# Mutating a minibinder against a Marchantia SKP1-like protein

The target was an SKP1 component POZ domain-containing protein from the liverwort Marchantia polymorpha, possibly one domain of it.

Target sequence: MDTEYTLKSGDGKMFEVGMEVVSHCQLLQFVIEDTCSSLIPTPMVNGETLRDFIKLAKAMDSHPEICKEYLLNVDLPILVQLIAAADYLICTKFLELAVKVANDRVSEESCLDMLNKHLSPSRSGHYANILVEMRSMKV

The site included the target's helical residues L27, F30, V31, D34, T35, D87, Y88 and H126, strand residue P41, and loop residues P43, M44 and I90. All structures and outcomes here reflect a model's predictions, not lab results.

Starting binder: PSPEERARSRALIVALATEFARLMGVEPPTDAEIEEIVDELLSHEDPDPHRAAIIVQIFFVKQAQRAQ

A model of the two together, with the target as the first chain:
Amino acid sequence: MDTEYTLKSGDGKMFEVGMEVVSHCQLLQFVIEDTCSSLIPTPMVNGETLRDFIKLAKAMDSHPEICKEYLLNVDLPILVQLIAAADYLICTKFLELAVKVANDRVSEESCLDMLNKHLSPSRSGHYANILVEMRSMKV
Amino acid sequence: PSPEERARSRALIVALATEFARLMGVEPPTDAEIEEIVDELLSHEDPDPHRAAIIVQIFFVKQAQRAQ
Repeated sequence: MDTEYTLKSGDGKMFEVGMEVVSHCQLLQFVIEDTCSSLIPTPMVNGETLRDFIKLAKAMDSHPEICKEYLLNVDLPILVQLIAAADYLICTKFLELAVKVANDRVSEESCLDMLNKHLSPSRSGHYANILVEMRSMKV
Repeated sequence: PSPEERARSRALIVALATEFARLMGVEPPTDAEIEEIVDELLSHEDPDPHRAAIIVQIFFVKQAQRAQ
């Protein structure tokens, strides 16, 4: 009584999720609403990242401190992939937490550099705006 | 919208659609389809990368639905 949708990662992995994940992700909500599909491709997210993202999204509302602890301790490339996933899926709550953790772990320039190196050039200016917006909200 | 704004938006849509098509193993949109996607993006007040990703993804989901 738990899963209504299937997410398909960029490398073809299938993950069954319910509204507890979908409710965090505006991309998924828009796609479901406009297409009425229960199979939603998320090609910009590989299976390993999507698995981690889903696990953390399920815990985000009830155990945000567990999510923060995980993000503080993962390798930086993994943190960058999770930030990119949250941004692509338009998961604002997760994104704000992950970016705040990234700013605490590394300088803003290092975080932006990693985002620009590991993500599509078409989105690099977008990530810079995210970091600036988070700083202006006194993190 | 200015010709410069349209060119930037088109480049963004082409980049997203090309990468999405490659990852999904499907044909990329035709030039006519690209222009329709760009028109959709530019109909919004603030065309940004999130809106572009949504429009491109909806295009591919609907394309897959028609093929069935």

The 68-residue binder laid helix 1 mainly against target P41, P43 and M44, while helix 3 ran from target H126 and D87 to D34 and T35. Each round mutated the best design so far, called the parent sequence.

## Round 1: L16→Y

From what the model says, L16→Y likely had no effect on binding. The helix 1 leucine had only grazed target M44 and R123. Tyrosine rested against R123, and binder F20 picked up target M44 and Y88, but these contacts brought no advantage. The parent sequence stayed.

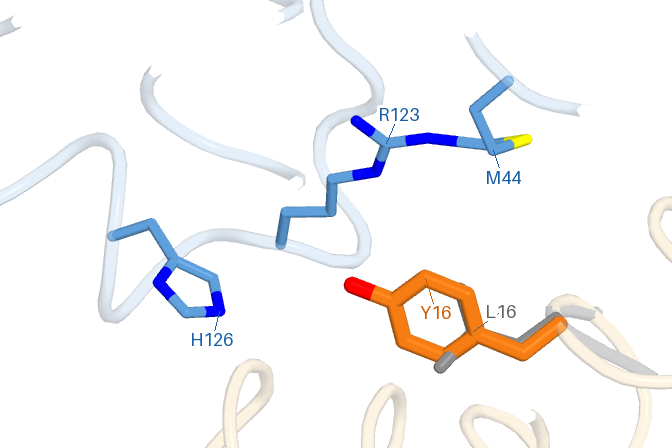
L16→Y near target M44, R123 and H126, with the old side chain gray, the new one orange and target residues blue. These views use one predicted model apiece and draw its polar contacts as dashes; only those that persist from model to model count as bonds in the text.

## Round 2: E19→L

Due to E19→L, the predicted interaction was severely undermined. The helix 1 glutamate had lain against target M44, and with leucine the model could not place the binder reliably. Leucine should suit a methionine neighbor, so the missing charge or polarity may have mattered.

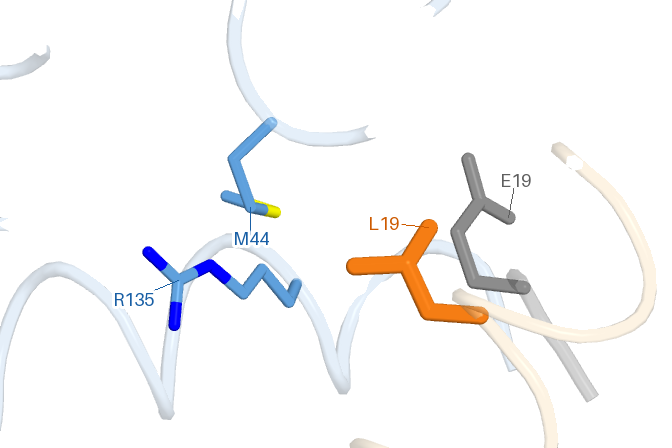
E19→L with target M44 and R135.

## Round 3: F20→M

The predicted effect of F20→M on binding was favorable. Phenylalanine in helix 1 had contacted target P43, whereas methionine reached both P43 and M44, perhaps through its flexibility. Binder E19 also gained packing and a hydrogen bond with target S122. This became the parent sequence.

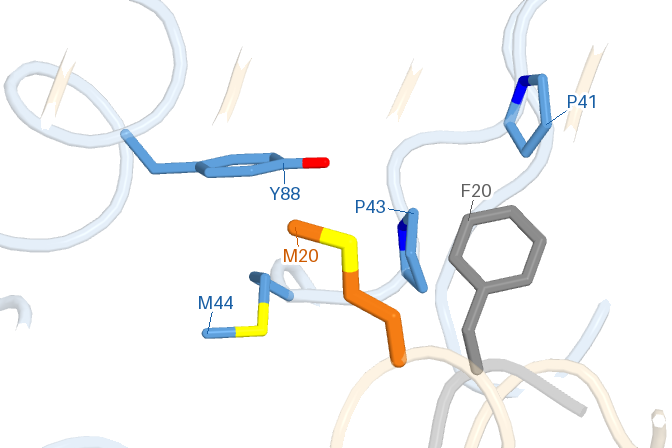
F20→M beside target P41, P43, M44 and Y88.

## Round 4: M20→Y

With M20→Y, the binder was predicted to grip the target worse. Tyrosine kept target P43 but lost M44, while binder E19 and P49 stopped packing against target S122 and H126, respectively. A hydroxyl-bearing ring may have fitted this nonpolar patch poorly.

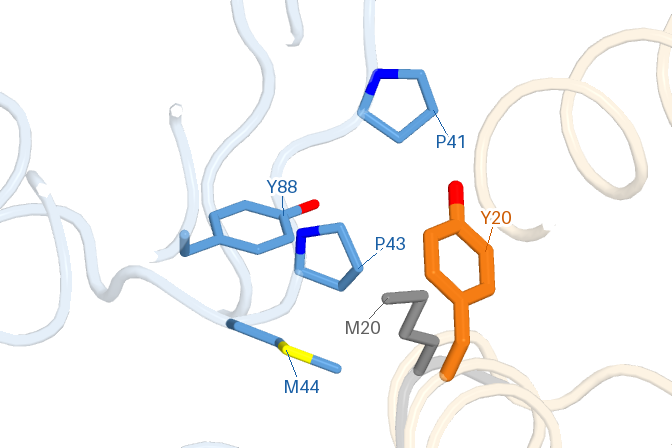
M20→Y among target P41, P43, M44 and Y88.

## Round 5: I58→K

Swapped into the parent sequence, I58→K greatly impaired predicted binding. The helix 3 isoleucine had sat against target V31 and D34, and the mutant had no dependable docking position. Despite the nearby aspartate, covering V31 with a nonpolar group probably mattered more than offering a positive charge.

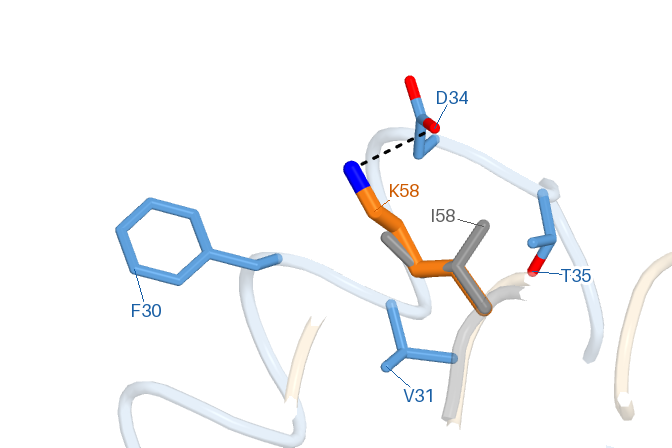
I58→K facing target F30, V31, D34 and T35.

## Round 6: A53→N/Q57→A

According to the model, A53→N/Q57→A likely enhanced binding greatly. In helix 3, A53 had just brushed target L27, whereas asparagine lay against target Y88 and hydrogen-bonded to its backbone. Alanine at 57 gave up glutamine's packing on target V31 and its hydrogen bonds to Y88 and the P41 backbone.

Binder L16 gained target M44, and binder E19 lost hydrogen bonds to target S120 and S122. The new backbone bond and a less crowded position 57 could both have helped. The pair entered the parent sequence together.

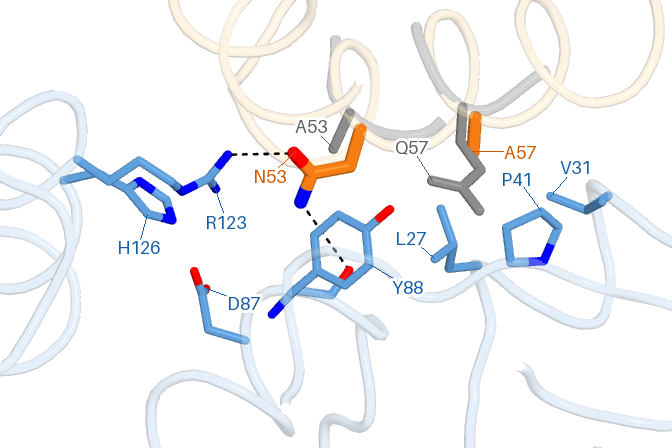
A53→N/Q57→A with target L27, V31, P41, D87 and Y88.

## Round 7: M20→F

The modelled interaction was undisturbed by M20→F. Phenylalanine traded target M44 for P41 and kept P43. Binder L16 also lost M44, while binder M24 reached target K8. Methionine stayed, but its earlier advantage apparently depended on the surrounding sequence.

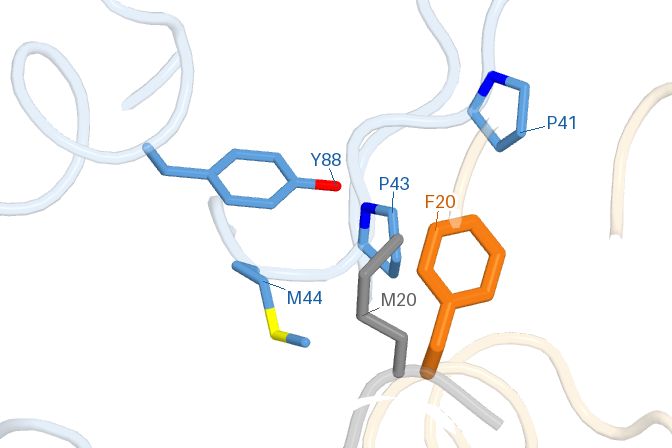
M20→F next to target P41, P43 and M44.

## Round 8: N53→E

N53→E had an unfavorable effect on computed binding. Glutamate formed a salt bridge with target R123 but abandoned Y88, and binder L16 lost target M44. Unlike asparagine, a charged glutamate cannot donate a side-chain hydrogen bond, and the salt bridge apparently did not compensate.

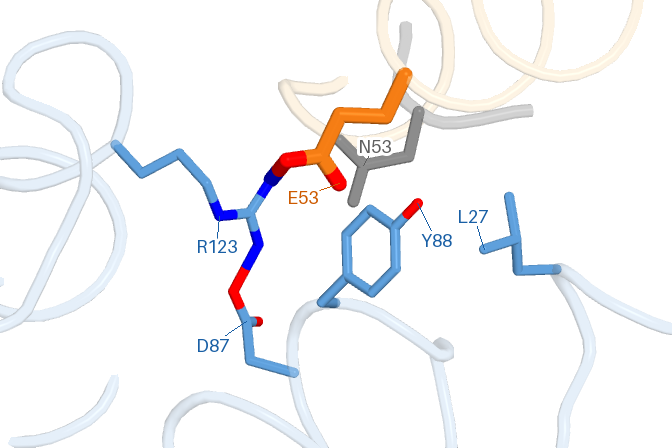
N53→E near target D87, Y88 and R123.

## Round 9: M24→I/I54→Y

With M24→I/I54→Y, the modelled grip on the target was far weaker. Isoleucine at 24 in helix 1 kept target P43 but lost P41. Tyrosine at 54 in helix 3 kept target L27 and F30 but lost I90, while binder I58 gained F30. Shorter reach at 24 or extra bulk at 54 could have been responsible.

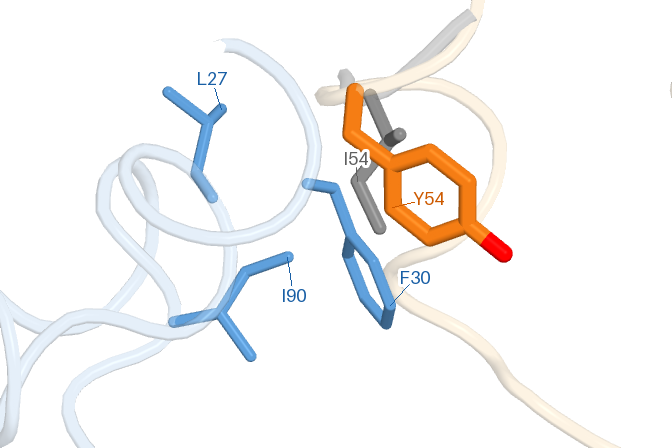
I54→Y against target L27, F30 and I90.

## Round 10: V61→S

Introducing V61→S sharply impaired predicted binding. The helix 3 valine had nestled against target T35 and P41, which the smaller, polar serine only skimmed. Binder A57 gained target L27, but binder L16 lost target M44 and binder H50 lost its bond to the target D87 backbone. Removing one nonpolar support seemed to unsettle both helices.

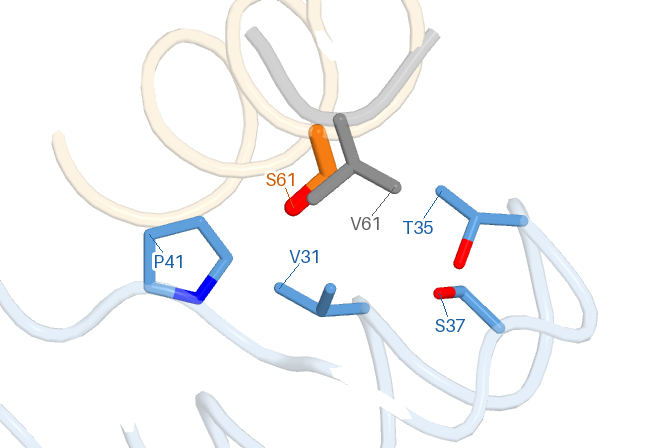
V61→S near target V31, T35 and P41.

## Round 11: L23→F

The model indicated that L23→F likely diminished binding greatly. Leucine in helix 1 had covered target P43 and M44. Phenylalanine held only P43, and binder L16 also came away from M44, suggesting that shape mattered here as well as hydrophobicity.

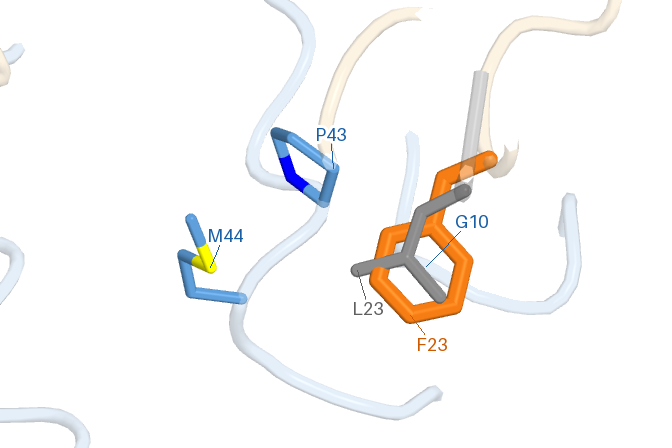
L23→F beside target G10, P43 and M44.

## Round 12: L16→Y

Due to L16→Y, the computed interaction was undermined. In this parent sequence leucine packed against target M44, which tyrosine hardly reached. The same mutation had been neutral in round 1, plausibly because leucine then had little contact to lose.

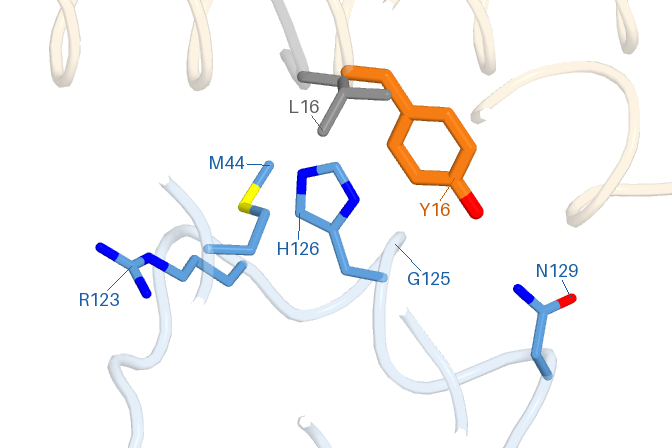
L16→Y with target M44, R123 and H126.

## Round 13: L23→E/I58→G

The predicted effect of L23→E/I58→G was strongly unfavorable, and no reliable complex emerged. Glutamate put a charge where leucine had covered target P43 and M44. Glycine, which also destabilizes helices, removed the side chain that met target V31 and D34. Either might have sufficed.

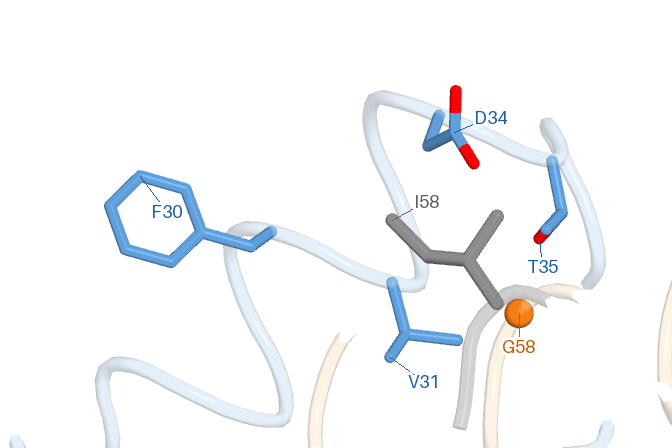
I58→G opposite target F30, V31, D34 and T35.

## Round 14: M20→L/Q65→V

With M20→L/Q65→V, the binder was expected to grip much worse. Leucine retained target P43 and M44, but valine in helix 3 lost glutamine's hydrogen bond to the target T35 backbone and found no lasting replacement. The binder's L16 contact with target M44 and its H50 bond to the target D87 backbone also disappeared. Position 65 was a plausible cause, though neither mutation was tested alone.

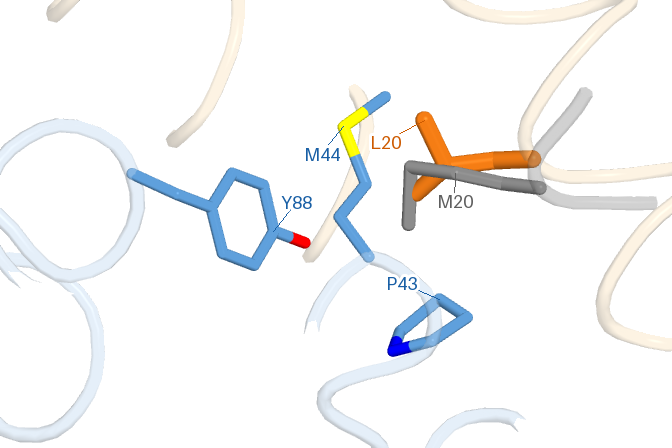
M20→L against target P43, M44 and Y88.

## Round 15: I54→V

Placed in the parent sequence, I54→V left predicted binding about the same. Valine kept target L27 and F30 while losing I90, so that contact looked dispensable and was unlikely by itself to explain round 9. Isoleucine stayed.

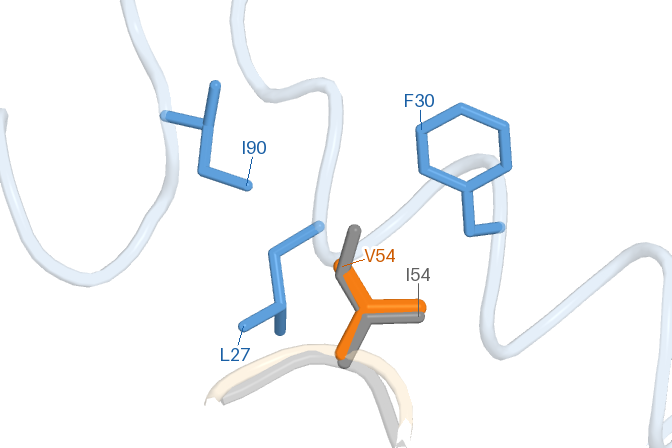
I54→V beside target L27, F30 and I90.

## Round 16: M24→I/N53→L

From the model's view, M24→I/N53→L likely diminished binding. Isoleucine again lost target P41, and binder L16 lost target M44. Leucine at 53 still lay against target Y88 but could not bond to its backbone. This agreed with round 8, although M24→I may have shared the cost.

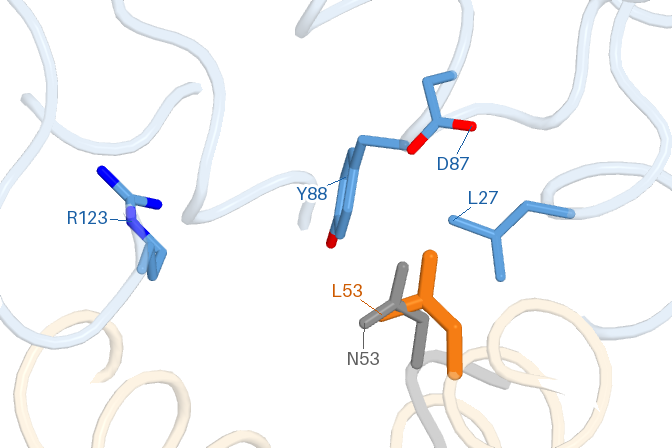
N53→L near target D87, Y88 and R123.

## Round 17: L23→V/H50→F

L23→V/H50→F heavily undermined the predicted interaction. Valine kept target P43 and exchanged M44 for G10. Phenylalanine in helix 3 contacted target I90, R123 and H126, but lacked histidine's hydrogen bonds to the D87 side chain and backbone. Binder L16 lost target M44, and target L27 switched from binder I54 to A57. The two mutations' effects could not be separated.

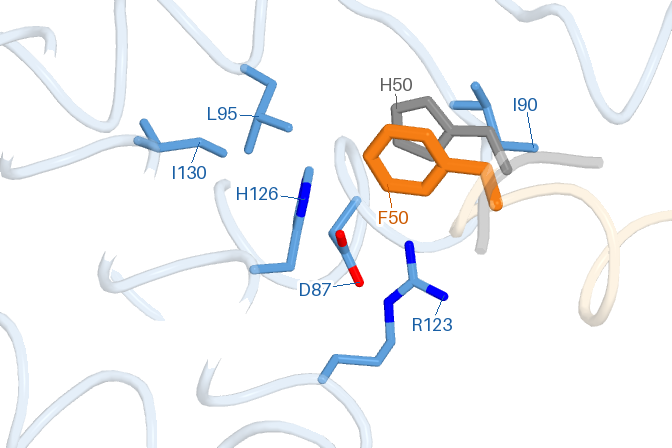
H50→F among target D87, I90, R123 and H126.

## What the target wants from a binder

The best design came from round 6 and carried F20→M/A53→N/Q57→A. It ranked far above the start, with a confidently predicted interface.

Final binder: PSPEERARSRALIVALATEMARLMGVEPPTDAEIEEIVDELLSHEDPDPHRANIIVAIFFVKQAQRAQ

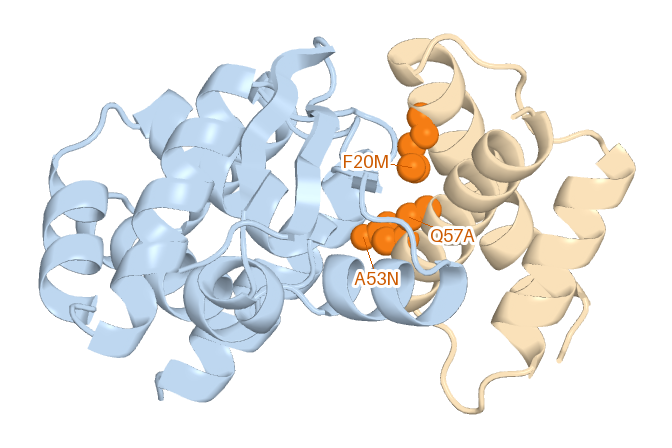
The whole final complex, with the target pale blue, the binder pale orange and side chains that differ from the start as orange spheres.

On binder helix 1, the predictions favored flexible nonpolar side chains over target P41, P43 and M44: leucine at 16 and 23, and methionine at 20 and probably 24. Phenylalanine was an equal alternative at 20 once N53 and A57 were present. Glutamate at 19 was far preferable to leucine.

On helix 3, they favored aliphatic residues: isoleucine or valine at 54 for target L27 and F30, I58 for target V31, and V61 for target T35 and P41. Binder N53, paired with a small A57, bonded to the target Y88 backbone. Binder H50 and Q65 supplied hydrogen bonds to target D87 and T35, though both were changed only in double mutants. Binder K62's salt bridge with target D34 went untested.

The predictions argued against tyrosine at binder positions 16 and 20, phenylalanine at 23, glutamate at 53, lysine at 58 and serine at 61. Overall, they favored closely fitting nonpolar side chains flanked by hydrogen bonds, several of them to the target's backbone.